The target is a polyketide cyclase from Pseudomonadota.

Target sequence: MSQRRITLVMPASAAQTFEAFHNHSVRMQWDTLLSRAGVEGGGSHPYKNAITFNQGRGWKRYFAMRTRFVNYVPAKVAAAVLVEPAGWFDGWSASMRHRDLDNATSELIYTFNVRLRPRWLGWLLDPLANRLFEHETRQRFAAMAEYLRRHPINSHEKSPDL

Starting nanobody, numbered sequentially along its chain: EVQLQASGGGLVQPGGSLRLSCAASGIISRNTMLSWYRQAPGKQREVVATIVGDAFTDYQDSVEGRFTISRDMAKNTVYLQMNSLKPEDTAVYFCNARDVRPPDVEYWGQGTQVTVSS

In silico complex, binder last:
């Protein structure tokens, strides 16, 4: 198994953290590694079995990754897998889970795996790719944490949008 | 068509262990997502553990560290090793298979009852 795991404490509730990451309108405000992201068929939020796309910057904007959400429970878990190879990626999967620690902080657990192509070089390429993806992902989570600190919501109960 | 047969349920004391198995008839690839779900009386069915290929696993928070999902590619079988069982783990457990690629086709096994009681 070549799965990697990132565990962090976020300066916001599980619900706030989940929203900041999975609401594409909000995510584009803090995630400087993306040029475009969205849900196929429209909307700002994924849902179970939704296909989403993410485009990188520069020359990578030609190769959007399409991922299917195989699990999606707001404020608790989102898990997605790459639908088809894209650029160098032969496969990608990730799970993001949230647990409230107190009124103002939460634990984020992110588990992922990257597979590059060609597969006959996987023994060399995959460990490097997973290290690089982890490094980029930790930077992305640091940016999200900073966004959350600047946009605090008091320990007041969250209401459904009206 | 894929058919799934789950087994291994039963009655066990708290702190005990069970191993659930789900054998598949038909072709299961590395792109097949295999999951265990459970449904307790009066509750909605929930995902417990998921394995994609042989490299990615994901667990519900309440079972992390206690349950282990695995697969045997040669036997076309997925397992759920359940340790340190608690009364709250009492449910009907279902195995599930889904291809991550379109078209979205999902297969369910029959449930197997797990009962944890003192």
């Amino acid at each position: 198994m070549s799965q990697r795991r990132i565990t962090l404490v976020m300066p916001a509730s599980a619900a706030q953290t989940f929203e900041a990451f999975h609401n594409h309108s909000v995510r584009m405000q803090w995630d400087t590694l993306l040029s475009r992201a969205g849900v196929e068929g429209g909307g700002s939020h994924p849902y179970k079995n939704a296909i989403t796309f993410n485009q990188g910057r520069g020359w990578k904007r030609y190769f959007a990754m399409r991922t299917r959400f195989v699990n999606y429970v707001p404020a608790k878990v989102a898990a997605a897998v790459l639908v088809e190879p894209a650029g160098w990626f032969d496969g990608w999967s990730a799970s993001m889970r949230h647990r409230d620690l107190d009124n103002a902080t939460s634990e984020l657990i992110y588990t992922f795996n990257v597979r590059l192509r060609p597969r006959w070089l996987g023994w060399l390429l995959d460990p490097l790719a997973n290290r690089l993806f982890e490094h980029e992902t930790r930077q992305r989570f640091a940016a999200m944490a900073e966004y959350l600190r600047r946009h605090p919501i008091n320990s007041h109960e969250k209401s459904p949008d009206l | 068509e894929v058919q799934l047969q789950a087994s291994g349920g039963g009655l066990v004391q708290p702190g005990g262990s069970l191993r659930l198995s789900c054998a598949a008839s038909g072709i299961i690839s590395r792109n097949t997502m295999l999951s265990w779900y459970r449904q307790a009386p009066g509750k909605q069915r929930e995902v417990v553990a998921t394995i994609v290929g042989d490299a990615f696993t994901d667990y519900q928070d309440s079972v992390e560290g206690r349950f282990t999902i695995s697969r045997d590619m040669a036997k076309n079988t997925v397992y759920l090793q359940m340790n340190s069982l608690k009364p709250e783990d009492t449910a009907v457990y279902f195995c599930n298979a889904r291809d991550v690629r379109p078209p979205d086709v999902e297969y369910w096994g029959q449930g197997t009852q797990v009962t944890v009681s003192s």

All structures and binding outcomes here are computed predictions, not measurements.

F56, in the nanobody's CDR2 loop, rests against target S93 and A94. Would F56→E impair recognition of the target?

Result: Yes, recognition is predicted to suffer, and the mutant has no reliable docked position. A charged carboxylate is probably a poor substitute for a nonpolar ring against this strand. The starting design remains the reference, the design to beat.

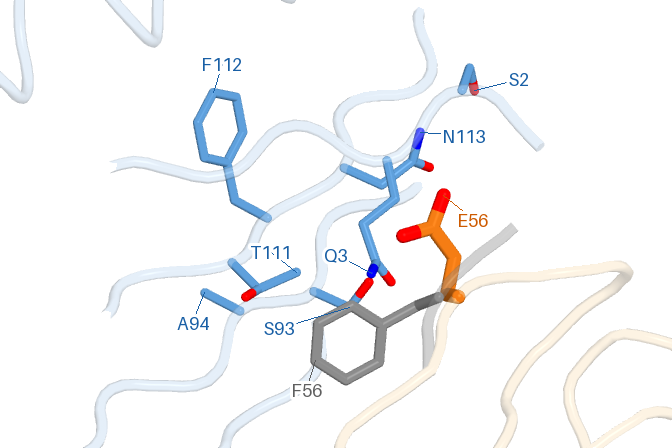
F56→E laid onto the earlier pose near target S93, A94 and N113, with the old side chain gray, the new one orange and target residues blue. In every panel, a dashed line is a polar contact in that particular model; only those that persist from model to model count as bonds in the text.

D58, also in CDR2, hydrogen-bonds to target S95 and forms a salt bridge with R97. Would the D58→Y mutant bind more weakly or more strongly?

Result: More strongly, the prediction says, and it becomes the reference. Tyrosine packs against target A79 and S95, while the nanobody's framework residue E64 picks up a salt bridge to target R97. Covering these small side chains with a ring seems worth more than the aspartate's polar contacts.

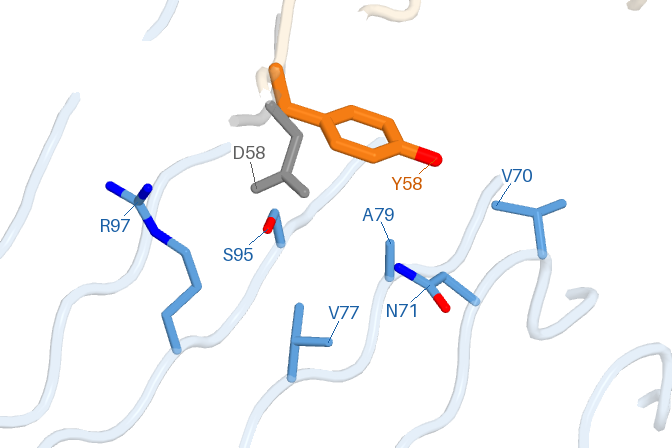
D58→Y among target N71, V77, A79, S95 and R97.

M33, in CDR1, leans on target V70. Does the M33→I mutant hold on as well as the reference?

Result: Yes, about as well in the model, and the reference stays. Isoleucine touches the same valine, which suggests that either hydrophobic shape will serve.

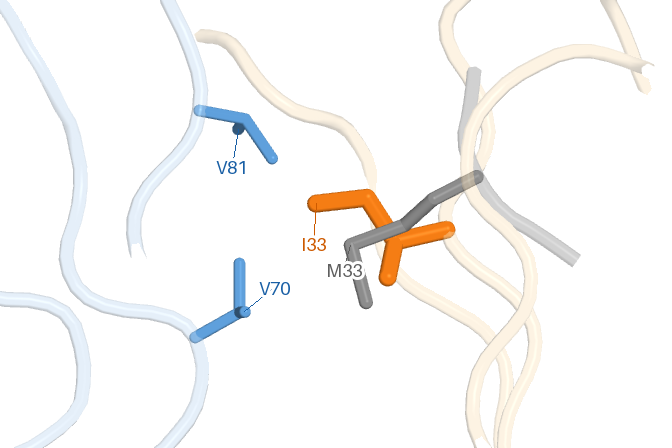
M33→I beside target V70 and V81.

D104, in CDR3, lies against target R68 and forms a salt bridge with it. What is the likely effect of D104→W?

Result: A large predicted loss of binding, with no dependable pose, so the mutant is dropped. Tryptophan adds bulk and removes the charge that complements the arginine, and either could be costly.

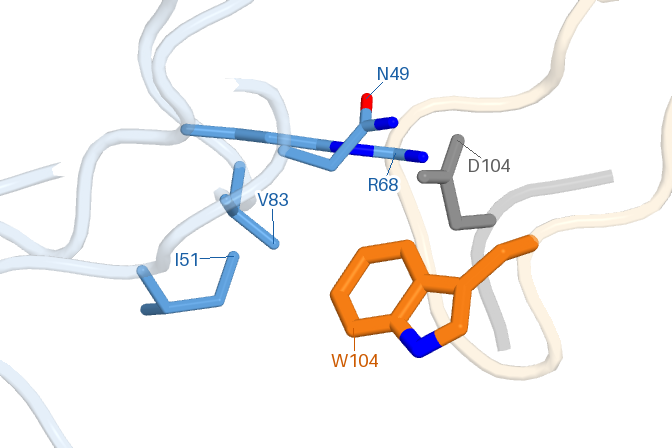
D104→W near target N49, I51, R68 and V83.

CDR3's R98 hydrogen-bonds to target N49 and packs against V70, though it sits near the like-charged R68. How does R98→S rate as a modification?

Result: Harmful to predicted binding, and it is not kept. Serine makes no lasting contact with the target. The arginine's reach apparently outweighs any repulsion from target R68.

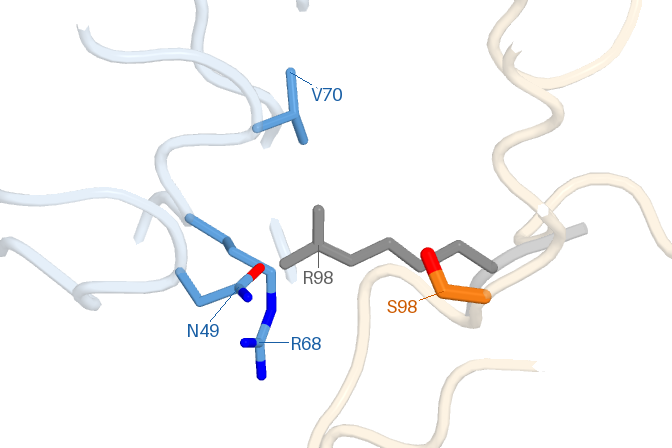
R98→S with target N49, R68 and V70.

In CDR2, G53 grazes target R115, and F56 now packs against Q3, S93, A94 and T111 through N113. CDR3's R101 rests on target V83. What should G53→R + F56→L + R101→M do to binding?

Result: Weaken it sharply, according to the model, so the reference stands. R53 hydrogen-bonds to the backbone of target D90 and, through its own backbone, to R115. L56 keeps target S93 and N113, and M101 keeps V83. But the pose shifts, and the nanobody's V100 and D104 stop packing on target R68. The shift may cost more than the new bonds repay, though no single substitution can be blamed.

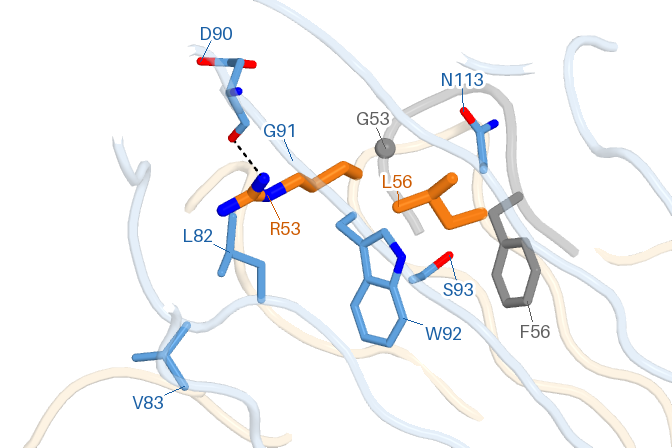
G53→R and F56→L near target D90, S93 and N113.

CDR2's T57 started out with a backbone hydrogen bond to target Q3. Would T57→L impair recognition?

Result: No, predicted recognition improves, and this mutant is the new reference. Leucine packs against target A79, S93, A94 and S95, with a backbone hydrogen bond to S95. The nanobody's F56 leaves target S93 and A94, while its A55 settles against Q3 and N113. The target's small residues here probably leave room for a larger nonpolar side chain.

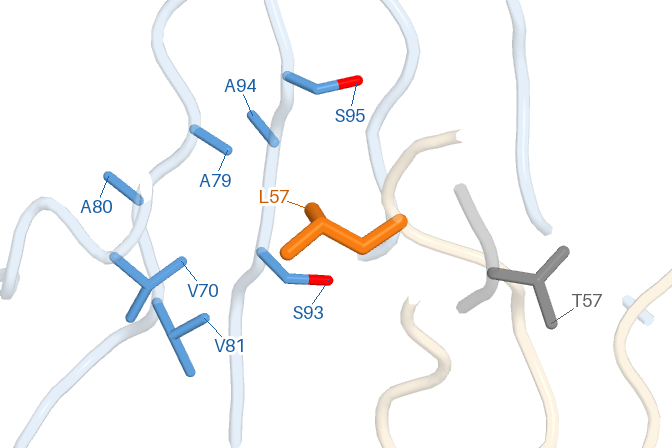
T57→L with target A79, S93, A94 and S95.

CDR1's R30 lies near the like-charged target R119, CDR2's D54 brushes target M1, and R98 hydrogen-bonds to target N49. Would R30→Q + D54→S + R98→N bind more weakly or more strongly?

Result: Far more weakly, by prediction, and it is discarded. None of the new side chains holds a steady contact, and CDR3 loses packing on target R68 and V83. Losing R98 is a plausible cause, given the serine mutant, but the other substitutions may contribute.

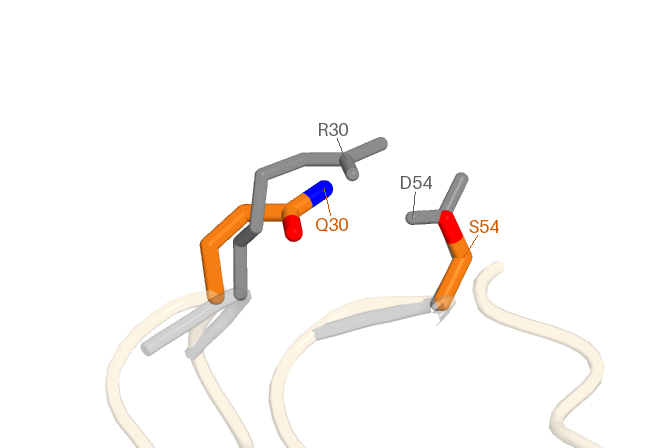
R30→Q and D54→S, with the old binder laid onto the new pose and no target residue close enough to draw.

CDR2's Y59 only skims target R97. In CDR3, R101 packs on target V83, and P102 lightly touches I51, R66, R68 and V83. Does Y59→H + R101→N + P102→L hold on as well as before?

Result: Yes, computed binding is about level, and the reference is unchanged. H59 still skims target R97, N101 hydrogen-bonds to the backbone of V83, and L102 has no consistent partner. These positions may be tolerant, or gains and losses may cancel.

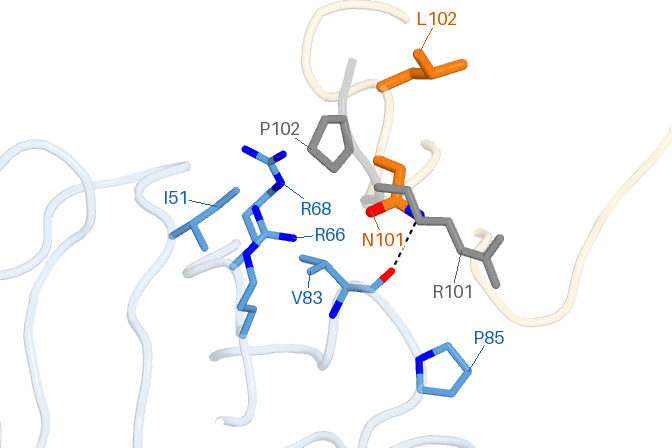
R101→N and P102→L near target I51, R66, R68 and V83.

M33 touches target V70, and R101 touches V83. F56 packs on target Q3 and T111, with a backbone hydrogen bond to Q3. What is the likely effect of M33→V + F56→L + R101→A?

Result: A predicted gain in binding, and all three enter the reference. V33 packs on target V81, L56 keeps its hold on Q3, and A101 only grazes R68 and V83. The nanobody's R30 also gains packing on target R115. Smaller side chains may let the loops seat better, but the credit belongs to the set.

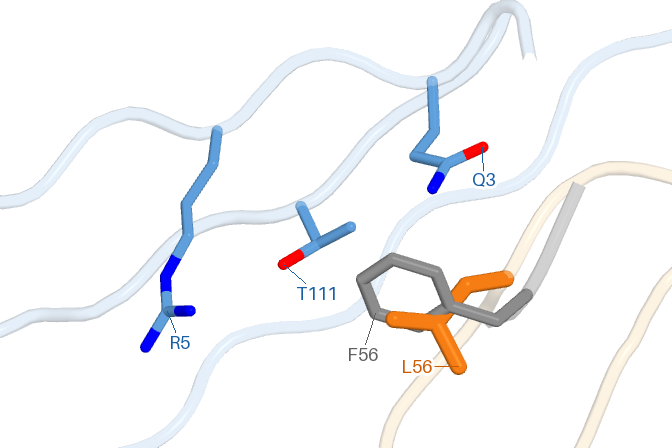
F56→L beside target Q3, R5 and T111.

R30 now packs against target R115, with its positive charge close to both R115 and R119. How does R30→L rate?

Result: Neutral for predicted binding, so R30 stays. Leucine keeps the packing and makes a backbone hydrogen bond to target R115. Removing the like charge brings no evident benefit, so the repulsion may be mild.

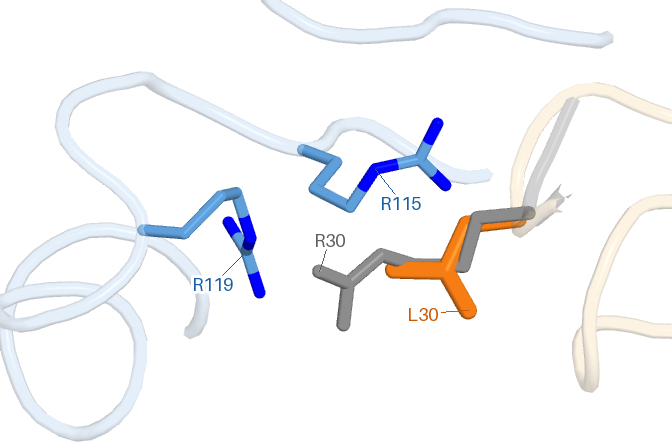
R30→L with target R115 and R119.

L56 holds target Q3, Y59 barely reaches R97, and D104 pairs with R68. What would you expect from L56→F + Y59→L + D104→Y?

Result: Much weaker binding in the model, and the mutant is set aside. F56 keeps the contacts with target Q3, and L59 makes a backbone hydrogen bond to R97. Y104 packs on target R68 but cannot form a salt bridge. That loss is the leading suspect, since D104→W alone was so damaging.

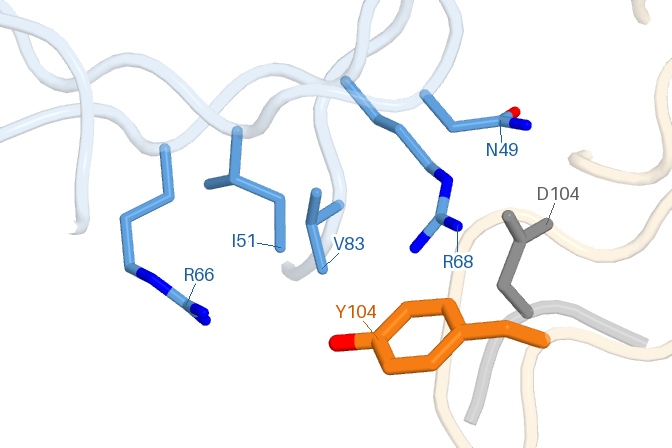
D104→Y near target N49, R66 and R68.

Y58 hydrogen-bonds to target N71 and packs against N71, V77, A79 and S95. Y59 sits at the fringe by target R97, and D104 bridges to R68. Would Y58→K + Y59→N + D104→E impair recognition?

Result: Yes, severely, as modelled. No convincing pose emerges, and the reference holds. Lysine gives up the ring's broad packing and brings a positive charge to an arginine-rich surface. Glutamate keeps the charge at 104 but lengthens the side chain. Their effects cannot be separated here.

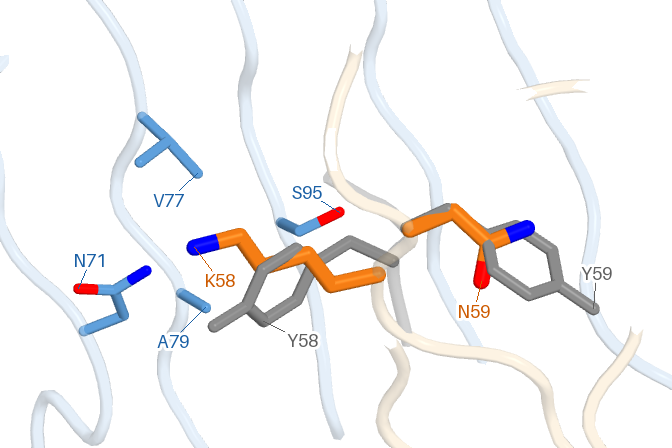
Y58→K and Y59→N laid onto the earlier pose near target N71, V77, A79 and S95.

CDR3's V100 packs against target R68, V81 and V83, and its backbone hydrogen-bonds to R68. R30 rests on target R115, and D104 pairs with R68. Would R30→L + V100→L + D104→W bind more weakly or more strongly?

Result: Much more weakly, the model suggests, so nothing carries forward. L30 has no stable contact, L100 retains only target V81, and W104 lies on R68 without a salt bridge. R30→L was neutral alone and D104→W very harmful on an earlier reference, which points to position 104 without clearing V100→L.

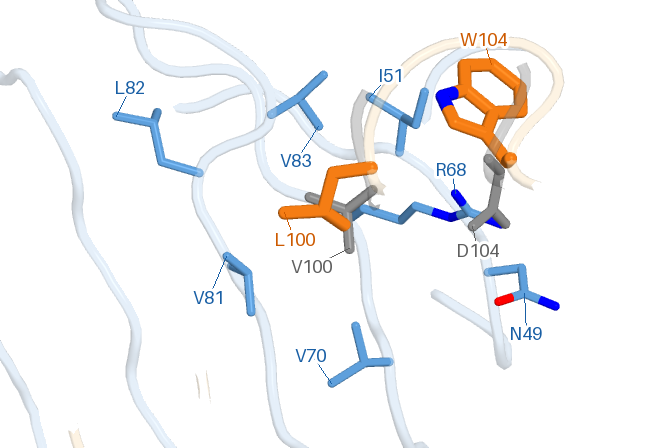
V100→L and D104→W around target R68, V81 and V83.

L56 packs and hydrogen-bonds at target Q3, P102 lightly touches the area around I51 and V83, and D104 bridges to R68. Does L56→V + P102→F + D104→E hold on as well as the reference?

Result: No, its predicted grip is far poorer, and it is rejected. V56 scarcely reaches target Q3, and neither F102 nor E104 keeps a steady contact. A negative charge at 104 thus does not guarantee the salt bridge, though the phenylalanine nearby may also disturb the loop.

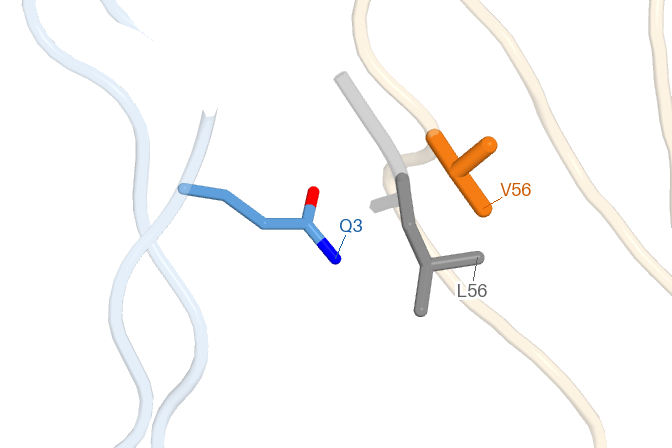
L56→V beside target Q3.

P102 makes only glancing contact with target I51, R66, R68 and V83. What is the likely effect of P102→V on its own?

Result: A loss in predicted binding, so proline stays. Valine just grazes target R68, while the nanobody's V100 stops packing on V83 and its D104 stops packing on R68. Proline may help position these neighbours, although the earlier mutant containing P102→L shows that it can be replaced in some settings.

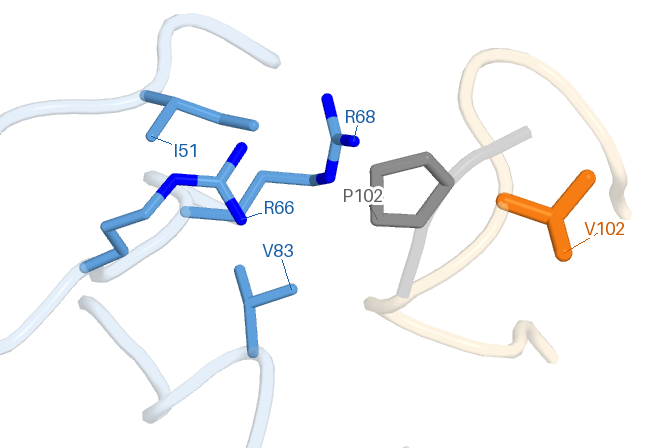
P102→V with target I51, R66, R68 and V83.

Y58 covers the target patch around N71 and A79, Y59 brushes R97, and V100 sits against R68, V81 and V83. How does Y58→K + Y59→H + V100→F rate?

Result: Very harmful by prediction, with no trustworthy pose, and it is not adopted. Y59→H was tolerated in another combination, so suspicion falls on losing the ring at 58 or crowding the site at 100.

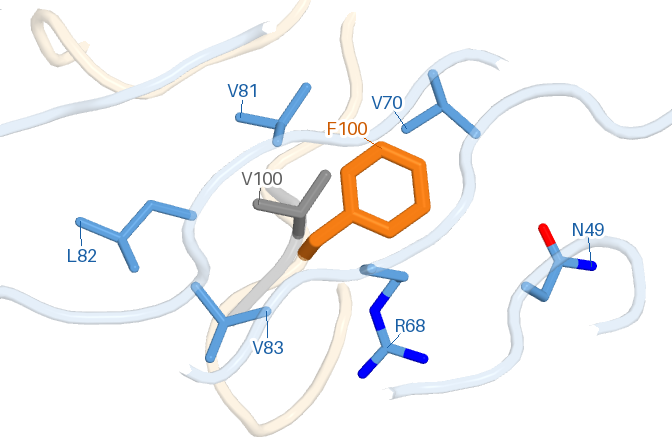
V100→F laid onto the earlier pose near target R68, V81 and V83.

A55, in CDR2, packs against target N113. What would you expect A55→P to do to binding?

Result: Weaken it greatly, in the prediction, so alanine stays. Proline only brushes target S2 and Q3. The pose shifts, and the nanobody's R30 and V33 lose their packing on target R115 and V81. Proline restricts the backbone and lacks an amide hydrogen, which may force the loop into a less suitable shape.

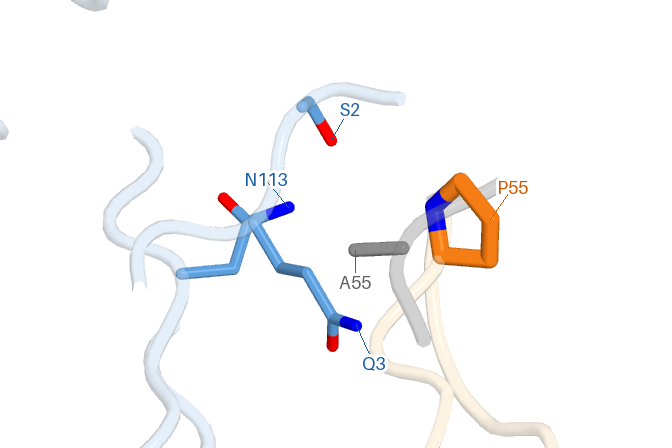
A55→P near target S2, Q3 and N113.

The best design overall carries M33→V + F56→L + T57→L + D58→Y + R101→A. It has a confidently modelled interface and is predicted to bind far better than the starting nanobody.

Final sequence: EVQLQASGGGLVQPGGSLRLSCAASGIISRNTVLSWYRQAPGKQREVVATIVGDALLYYQDSVEGRFTISRDMAKNTVYLQMNSLKPEDTAVYFCNARDVAPPDVEYWGQGTQVTVSS

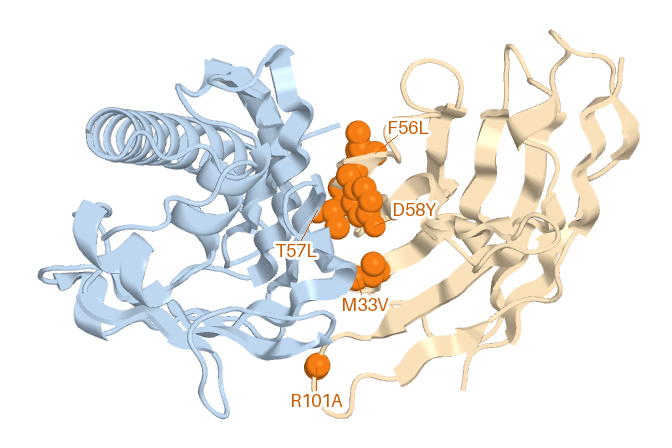
The whole final complex, with the target pale blue, the nanobody pale orange and side chains that differ from the start as orange spheres.

The predictions favor a binder that covers the target's small strand residues with nonpolar and aromatic side chains. The clearest gains come from CDR2, with leucine at 57 over target A79 and S93 through S95, and tyrosine at 58 against N71, V77, A79 and S95. Hydrophobic residues also suit binder positions 33 and 56, although V33, L56 and A101 are supported only as a group.

Around that patch, the models favor specific partners. In CDR3, these are a short acidic D104 for target R68, a long R98 reaching N49 and V70, and a compact V100 against R68, V81 and V83. The framework's D61 and E64 add salt bridges to target R97, and E64 also to R5, though neither was varied.

The predictions argue against glutamate at binder position 56, proline at 55, valine at 102, and shortening R98 or replacing D104. Lysine at 58 and larger residues at 53 or 100 also look risky, but appeared only in combinations. Removing a like charge near the target's arginines offers no predicted benefit in these mutants, so keeping the packing and the R68 salt bridge comes first.